# Side-chain choices for a nanobody against a Halomonas SPOR domain

The target is a SPOR domain-containing protein from Halomonas.

Target sequence: GRPAEGRPIYLQIAALGSAESAQALKARLQAELSHPVRVEAATGMHRVQVGPLAHAGQVDPVRDELRRAGFDQAFIVNGAP

Starting nanobody, numbered sequentially along the chain: QVQLVESGGGLVQPGGSLRLSCAASGFTVSNYITGWFRQDPGKEREFVAALLGRVGVPAYADSVKGRFTISRDNAKNTLYLQMNNPKPEDTAVYYCARLLNGNLGPYGGPDAYWGQGTQVTVSS

The two are predicted to dock like this:
């Protein structure tokens, strides 16, 4: 199936209670990934996510990059820009 | 099979120090999210500290930040928790974990492989 129109695809890696740890993870992980890493803060949690991905076909290669970095269980989220 | 075996627990005085160890087998510690949680009887497990994958970024609960240090020795496949300046409220069973994801909220345990636990008692 086609992804929802106008909604970018992100893979969530972590949800951390500390902005410092989330930003450090973003910085270190960015060197190992071919897509941008962002930190999205809400309700005291800092979610570390990879994206936006242009289409669902990019998900499996990014999961492989993440698995090699030690993140086996990244899951798809739809995020606002 | 994934196994995690904690050691190093015991009685410690406030202001002292204690180092917990977690010997891991069945996986390479540096390739996964690994960490420490603790639990008082009748309460949920509380997040203490984690190392986030191969890149090794540490994450700490606010209650231990500045006092506890998480580290690992990749040659020994072992995770450590250095507990400096412990307080009576740090008394708990401490569990080593290999986490299935990085959802590290302040309370409640994530899906994980867990060790058997080691008791730390901080005298009052």
């Amino acid at each position: 199936g086609r992804p929802a129109e106008g909604r970018p695809i992100y893979l969530q890696i972590a949800a951390l209670g500390s902005a410092e740890s989330a930003q450090a993870l973003k910085a270190r992980l960015q060197a190992e990934l071919s897509h941008p890493v962002r930190v999205e803060a809400a309700t005291g949690m800092h979610r570390v996510q990879v994206g936006p991905l242009a289409h669902a076909g990019q998900v499996d290669p990014v999961r492989d990059e993440l698995r090699r970095a030690g993140f086996d269980q990244a899951f798809i989220v739809n995020g606002a820009p | 099979q994934v196994q995690l075996v904690e050691s190093g627990g015991g009685l410690v005085q406030p202001g002292g120090s204690l180092r917990l160890s977690c010997a891991a087998s069945g996986f390479t510690v540096s390739n996964y999210i690994t960490g420490w949680f603790r639990q008082d009887p009748g309460k949920e497990r509380e997040f203490v500290a984690a190392l986030l994958g191969r890149v090794g970024v540490p994450a700490y609960a606010d209650s231990v930040k500045g006092r506890f240090t998480i580290s690992r020795d990749n040659a020994k496949n072992t995770l450590y928790l250095q507990m400096n300046n412990p307080k009576p409220e740090d008394t708990a069973v401490y569990y080593c974990a290999r986490l299935l994801n990085g959802n590290l909220g302040p309370y409640g345990g994530p899906d994980a492989y867990w060790g058997q636990g080691t008791q730390v008692t901080v005298s009052s």

All structures and binding outcomes here are computed predictions, and none has been measured.

## 1. G53L

Does G53L, in the binder's CDR2, leave the target bound more firmly than the starting design does?

Result: No, far less firmly, the model predicts. The glycine grazes the target's loop residues G70 and F71, and with leucine no reliable complex emerges. Glycine has no side chain, so it may allow a close approach that leucine obstructs. The starting design remains the running best.

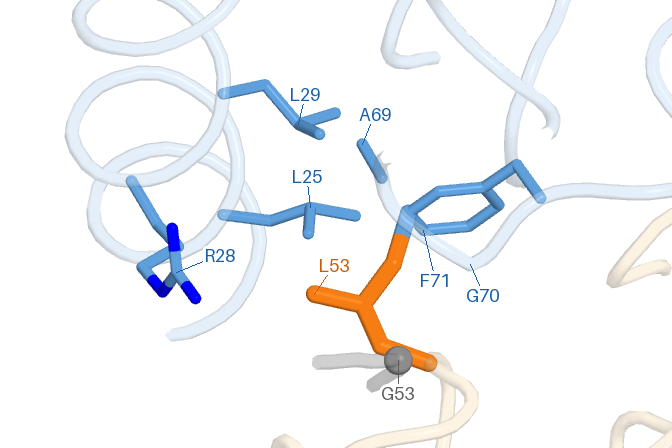
G53L near target L25, R28, L29 and A69 to F71, with the old side chain gray, the new one orange and target residues blue. The close-ups each come from a single predicted structure, whose polar contacts are dashed; the discussion ignores those that don't recur across predictions.

## 2. I33S

Does the I33S mutant, changed in CDR1, bind more tightly than the running best?

Result: No; predicted binding is weaker. The isoleucine makes no consistent contact with the target in this design, yet the serine mutant cannot be placed with confidence. The contacts do not explain the loss, and the substitution is set aside.

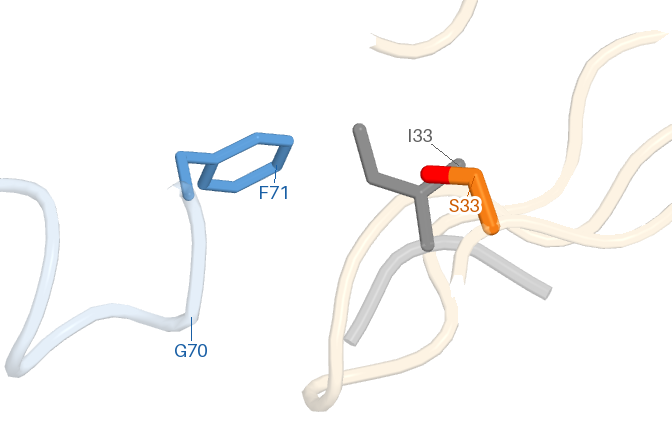
I33S beside target G70 and F71.

## 3. P58E and G105A

Tighter or looser binding after P58E in CDR2 and G105A in CDR3?

Result: Tighter, by prediction. The proline has no lasting target contact, whereas E58 forms a hydrogen bond involving backbone with the target's helical S21. Binder G105 only brushes target A15 and M45, while alanine rests against M45, a natural partner for a methyl group. Binder R54 also settles against target A69. Either substitution could be responsible, and both enter the running best.

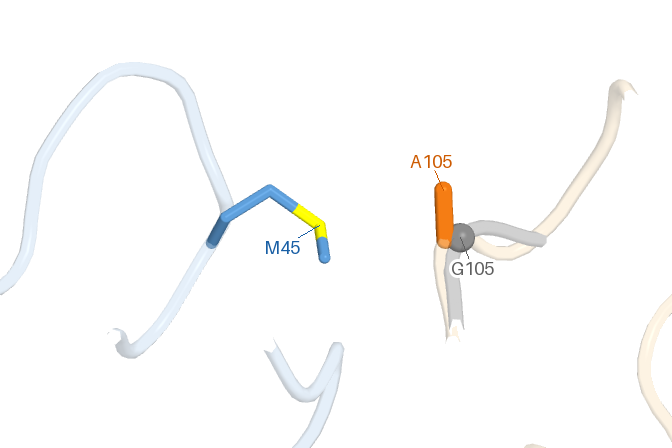
G105A beside target M45.

## 4. I33E and V57Y

Do I33E in CDR1 and V57Y in CDR2 give a firmer hold than the running best has?

Result: No, the computed hold is far weaker, with no dependable placement. In the running best, binder I33 now touches target F71, and binder V57 lies against A24, L25 and R28 of a target helix. A charge beside the aromatic ring could be costly, as could a bulky tyrosine against the helix. Neither substitution is kept.

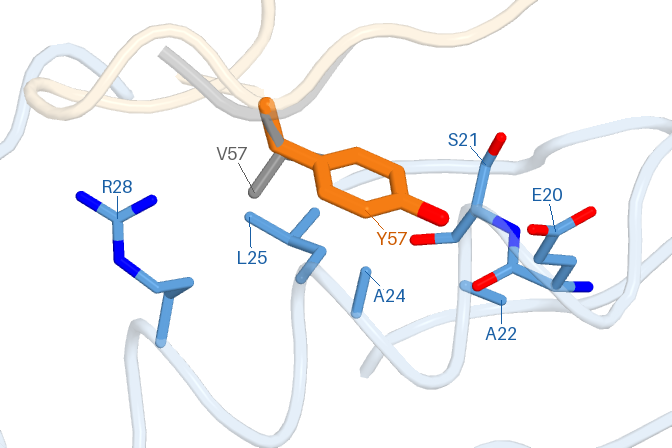
V57Y, laid onto the earlier design's pose, near target E20, S21, A22, A24, L25 and R28.

## 5. R54L

Does the R54L mutant, changed in CDR2, bind the target more tightly?

Result: No; binding is predicted to be much weaker, and the mutant finds no convincing position. Binder R54 hydrogen-bonds to the backbone of target R68, lies against A69 and pairs with it backbone to backbone. These residues end a helix, where exposed carbonyls suit a positive hydrogen-bond donor. Leucine's side chain offers neither charge nor donor, which probably explains the loss. Arginine stays.

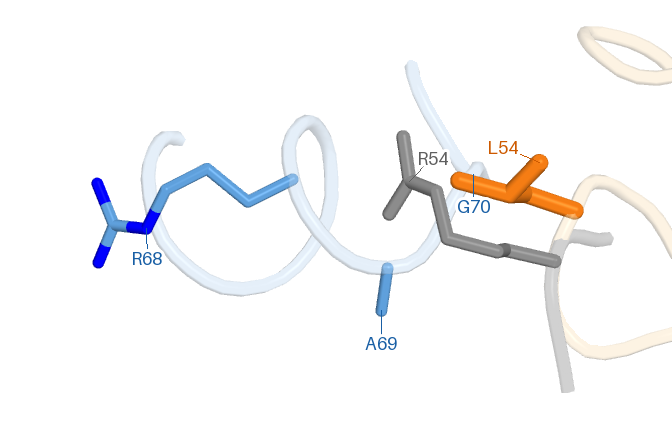
R54L beside target R68, A69 and G70.

## 6. Y32L and L100V

Tighter or looser after Y32L in CDR1 and L100V in CDR3?

Result: Much looser in the model. Binder Y32 leans on target D72, while leucine only skims G70 and D72. At binder position 100, leucine and valine alike make slight contact with target Q73. These modest changes do not readily explain so large a drop, and the running best stands.

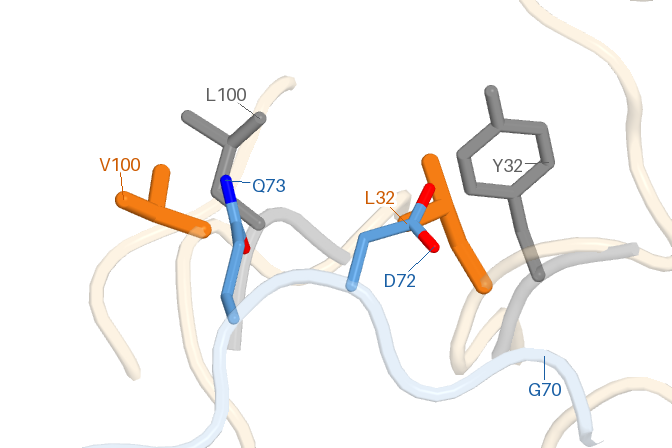
Y32L and L100V near target G70, D72 and Q73.

## 7. R54L and E58Q

Is the target held more firmly when R54L is paired with E58Q, also in CDR2?

Result: No, far less firmly, by prediction. No trustworthy complex forms to preserve the bonds from binder R54 to target R68 and A69, or from binder E58 to target S21. R54L alone already does this much harm, so we learn little about glutamine. Both are discarded.

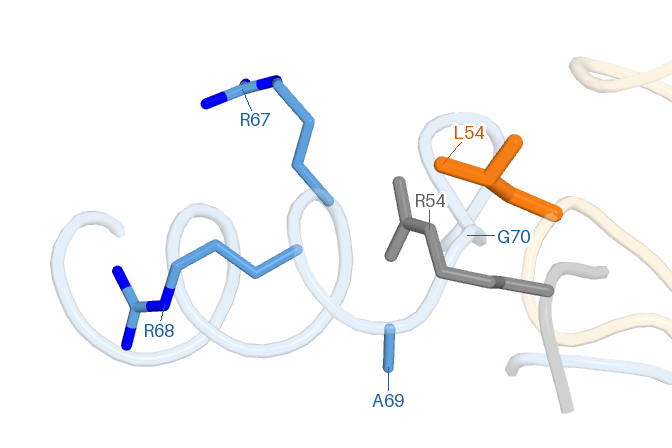
R54L beside target R67, R68, A69 and G70.

## 8. G53T and V55Q

Does a mutant carrying G53T and V55Q, both in CDR2, bind more tightly than the running best?

Result: No; computed binding is far weaker, and the arrangement is uncertain. Binder G53 lightly touches target A69, G70 and F71. Binder V55 sits against target R28 and shares a hydrogen bond with it that involves backbone. Branched threonine may crowd the target, or glutamine may suit R28's hydrocarbon stem less well than valine. Neither is retained.

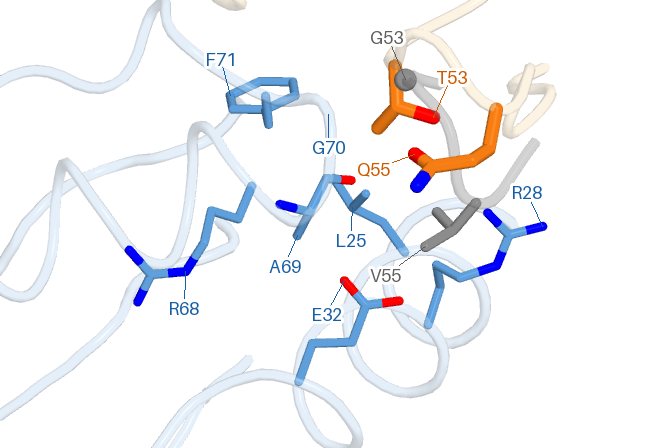
V55Q and G53T near target L25, R28, E32 and R68 to F71.

## 9. Y32N and G102V

Tighter or looser with Y32N in CDR1 and G102V in CDR3?

Result: Tighter, the model says. Asparagine gives up the tyrosine's contact with target D72 and just reaches G70. Valine keeps the glycine's backbone hydrogen bond to target A15, in a strand, and adds nonpolar contact with A14 and F71. Target E32 also gains a salt bridge with binder R54 and contact with binder V55.

Valine covering a hydrophobic patch is a plausible cause, though it is not tested alone. Both substitutions join the running best.

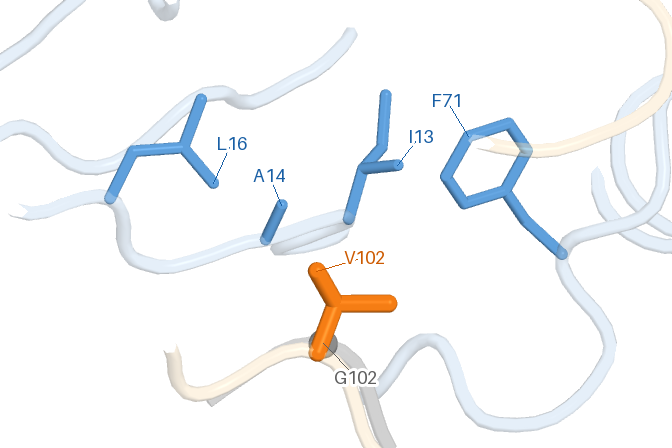
G102V near target I13, A14, L16 and F71.

## 10. N31D and I33F

Do N31D and I33F, both in CDR1, leave the target more firmly bound?

Result: No, the predicted grip is far weaker. Binder residue 31 grazes target G70 either way. Phenylalanine touches target G70 as well as the F71 that isoleucine reaches, and binder V55 also meets F71. However, binder L52 leaves target L25, and binder R54 and V55 both lose target E32. The larger ring may displace CDR2, although the new charge could contribute. The pair is dropped.

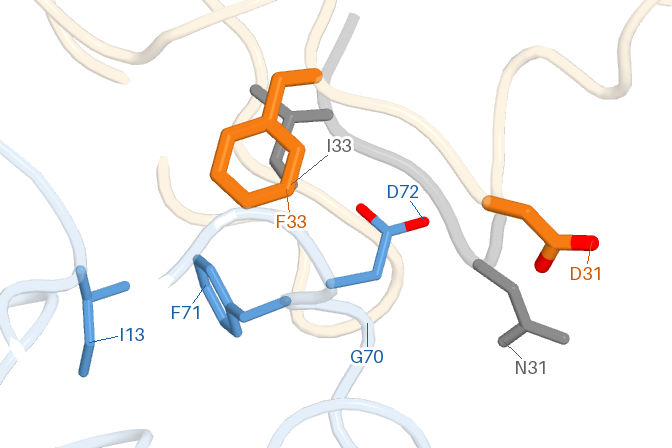
I33F and N31D near target I13, G70, F71 and D72.

## 11. G53Q and V102I

Does the mutant with G53Q in CDR2 and V102I in CDR3 bind more tightly?

Result: No; modelled binding is much weaker. Isoleucine keeps valine's contacts with target A14, A15 and F71, but glutamine loses glycine's light touch on A69 to F71. Binder V55 gains target F71, while binder L52 loses target L16, and binder R54 loses its salt bridge to target E32 and its backbone bond to A69. The losses cluster in CDR2, which suggests G53Q as the cause. Neither is kept.

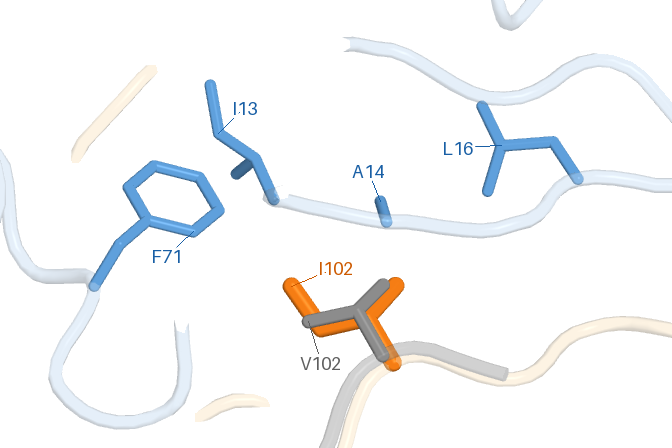
V102I near target I13, A14, L16 and F71.

## 12. G53A and V55R

Tighter or looser after G53A and V55R in CDR2?

Result: Far looser by prediction, with no well-defined complex. In the running best, binder V55 nestles against target R28, L29 and E32. Arginine might pair with E32, but it also brings bulk and a like charge next to R28. Alanine adds just a methyl where binder G53 approaches target A69 to F71, and even that may be too much. The effects cannot be separated, and the running best stands.

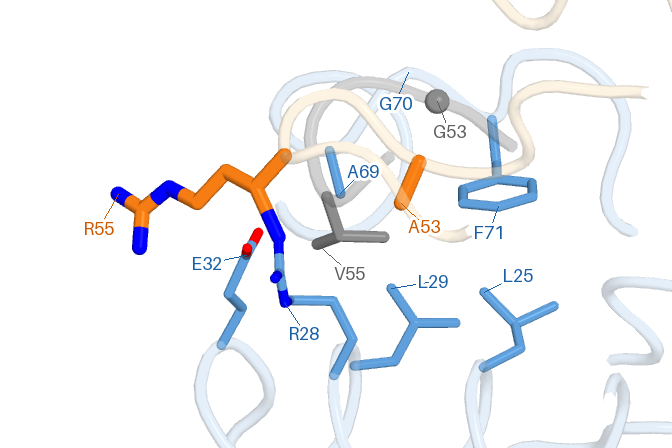
V55R and G53A near target L25, R28, L29, E32 and A69 to F71.

## 13. L104P

Does L104P, in CDR3, hold the target more firmly than the running best?

Result: No, less firmly in the model. Leucine pairs its backbone with target A15 and lies against L16, whereas proline merely rests on A15. Proline has no backbone NH to donate, which probably disrupts the pairing with this strand.

Binder V102 also loses target F71, and binder A105 loses target M45. Contacts gained by binder V57 and E58 with target S21, and by binder N101 with target Q73, do not compensate. Leucine stays.

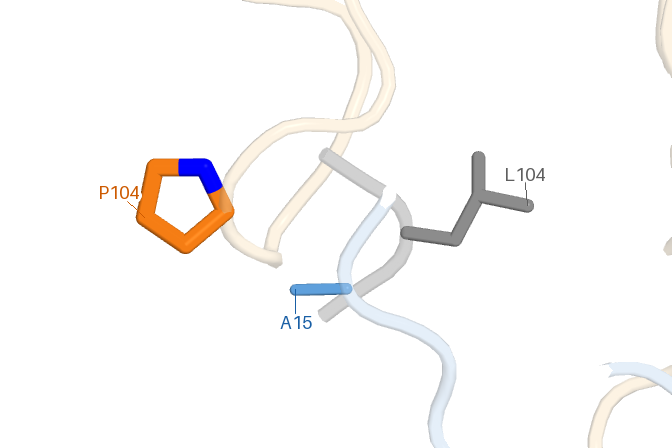
L104P beside target A15, with the old binder laid onto the new pose.

## 14. G53N and V102L

Does the mutant combining G53N in CDR2 with V102L in CDR3 bind more tightly?

Result: No; it is expected to bind far more weakly, and its position is unresolved. Leucine may overfill the site that valine occupies at target A14 and F71. Asparagine, though, replaces the glycine beside target A69 to F71, which could be enough by itself. Both are set aside.

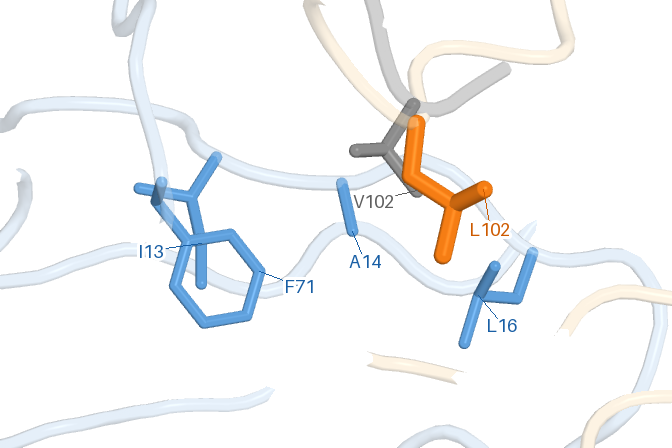
V102L near target I13, A14, L16 and F71.

## 15. G53R

Tighter or looser with G53R alone in CDR2?

Result: Far looser, as computed, and no credible complex appears. Long, charged arginine fares as poorly as nonpolar leucine where glycine skirts target A69 to F71. This points to a shortage of space, or a backbone shape that needs glycine, more than to polarity. Glycine stays.

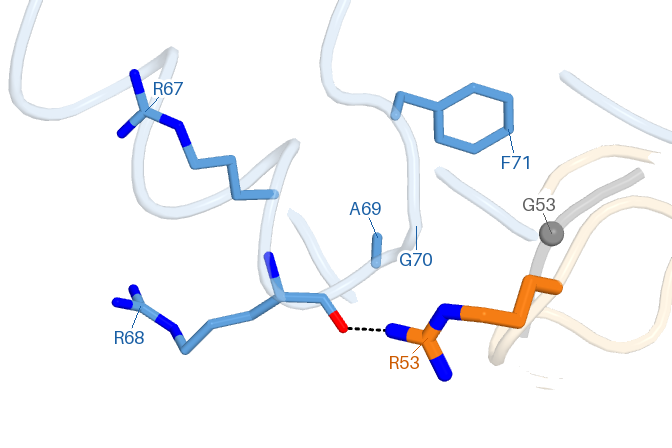
G53R near target R67 to F71.

## 16. I33S

Does I33S in CDR1, made on the present running best, leave the target bound more firmly?

Result: Yes, far more firmly, the model predicts. Isoleucine lies against target F71. Serine instead hydrogen-bonds to the backbone of target G70, and the two residues also pair backbone to backbone. Binder L100 now rests on target D72 and Q73 and forms a backbone bond with Q73.

A small polar side chain seems to let the binder close in on this loop. The same substitution weakens predicted binding in the starting design, so its value depends on the intervening changes, though we cannot tell which. I33S enters the running best.

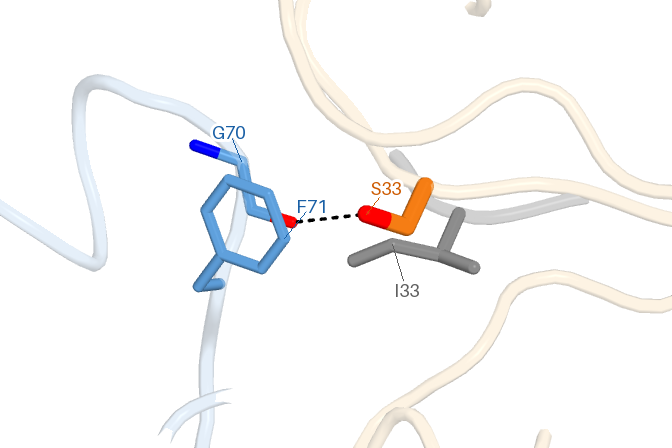
I33S beside target G70 and F71.

## 17. G53I and D111R

Does the mutant with G53I in CDR2 and D111R in CDR3 bind more tightly than the running best?

Result: No; predicted binding is far weaker, with no secure placement. Isoleucine again puts bulk near target A69 to F71. D111R reverses a binder charge that only brushes target Q73, and its own effect is unknown. Neither is kept.

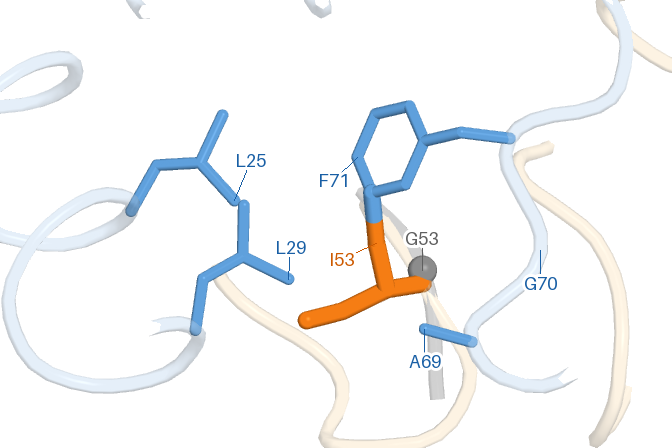
G53I near target L25, L29 and A69 to F71.

## What this target wants from a binder

The best design overall is mutant 16, carrying Y32N, I33S, P58E, G102V and G105A. It is predicted to bind far better than the start, with a confidently modelled interface.

Final sequence: QVQLVESGGGLVQPGGSLRLSCAASGFTVSNNSTGWFRQDPGKEREFVAALLGRVGVEAYADSVKGRFTISRDNAKNTLYLQMNNPKPEDTAVYYCARLLNVNLAPYGGPDAYWGQGTQVTVSS

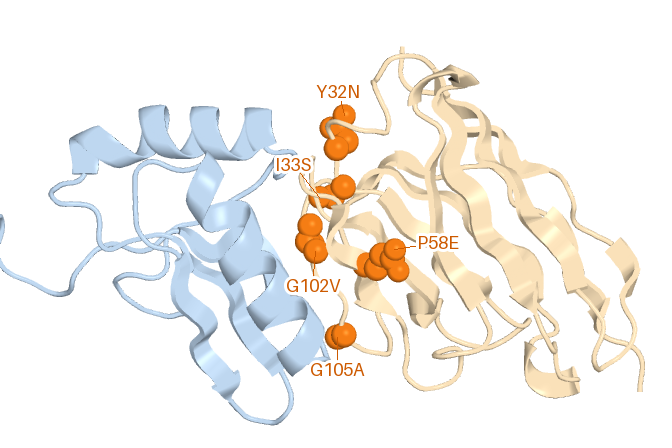
The whole final complex, with the target pale blue, the binder pale orange and side chains that differ from the start as orange spheres.

The predictions favor backbone hydrogen bonds supported by well-fitted nonpolar side chains. Along the target's strand, binder V102 and L104 both bond to A15, with the compact valine covering A14 and F71 and the leucine covering L16. Binder L52 spans target L16, L25 and F71, while the valines at binder positions 55 and 57 lie along the helix from target S21 to E32.

Around the target's R68 to Q73, they favor polar partners. Binder R54 bonds to the backbone of R68 and A69, and the small S33 bonds to G70, although serine helps only in the later design. Binder R98 forms a salt bridge with D72, and L100 pairs its backbone with Q73. Binder N32, E58 and A105 arrive in favorable pairs but are not among the final interface's main contacts, so their own value is uncertain.

Above all, the predictions favor keeping glycine at binder position 53. Every mutant that replaces it fares far worse, though only leucine and arginine are tested alone. They also argue against leucine at binder position 54 and proline at 104 and, less conclusively, against bulky or charged side chains at 33, 55 and 57.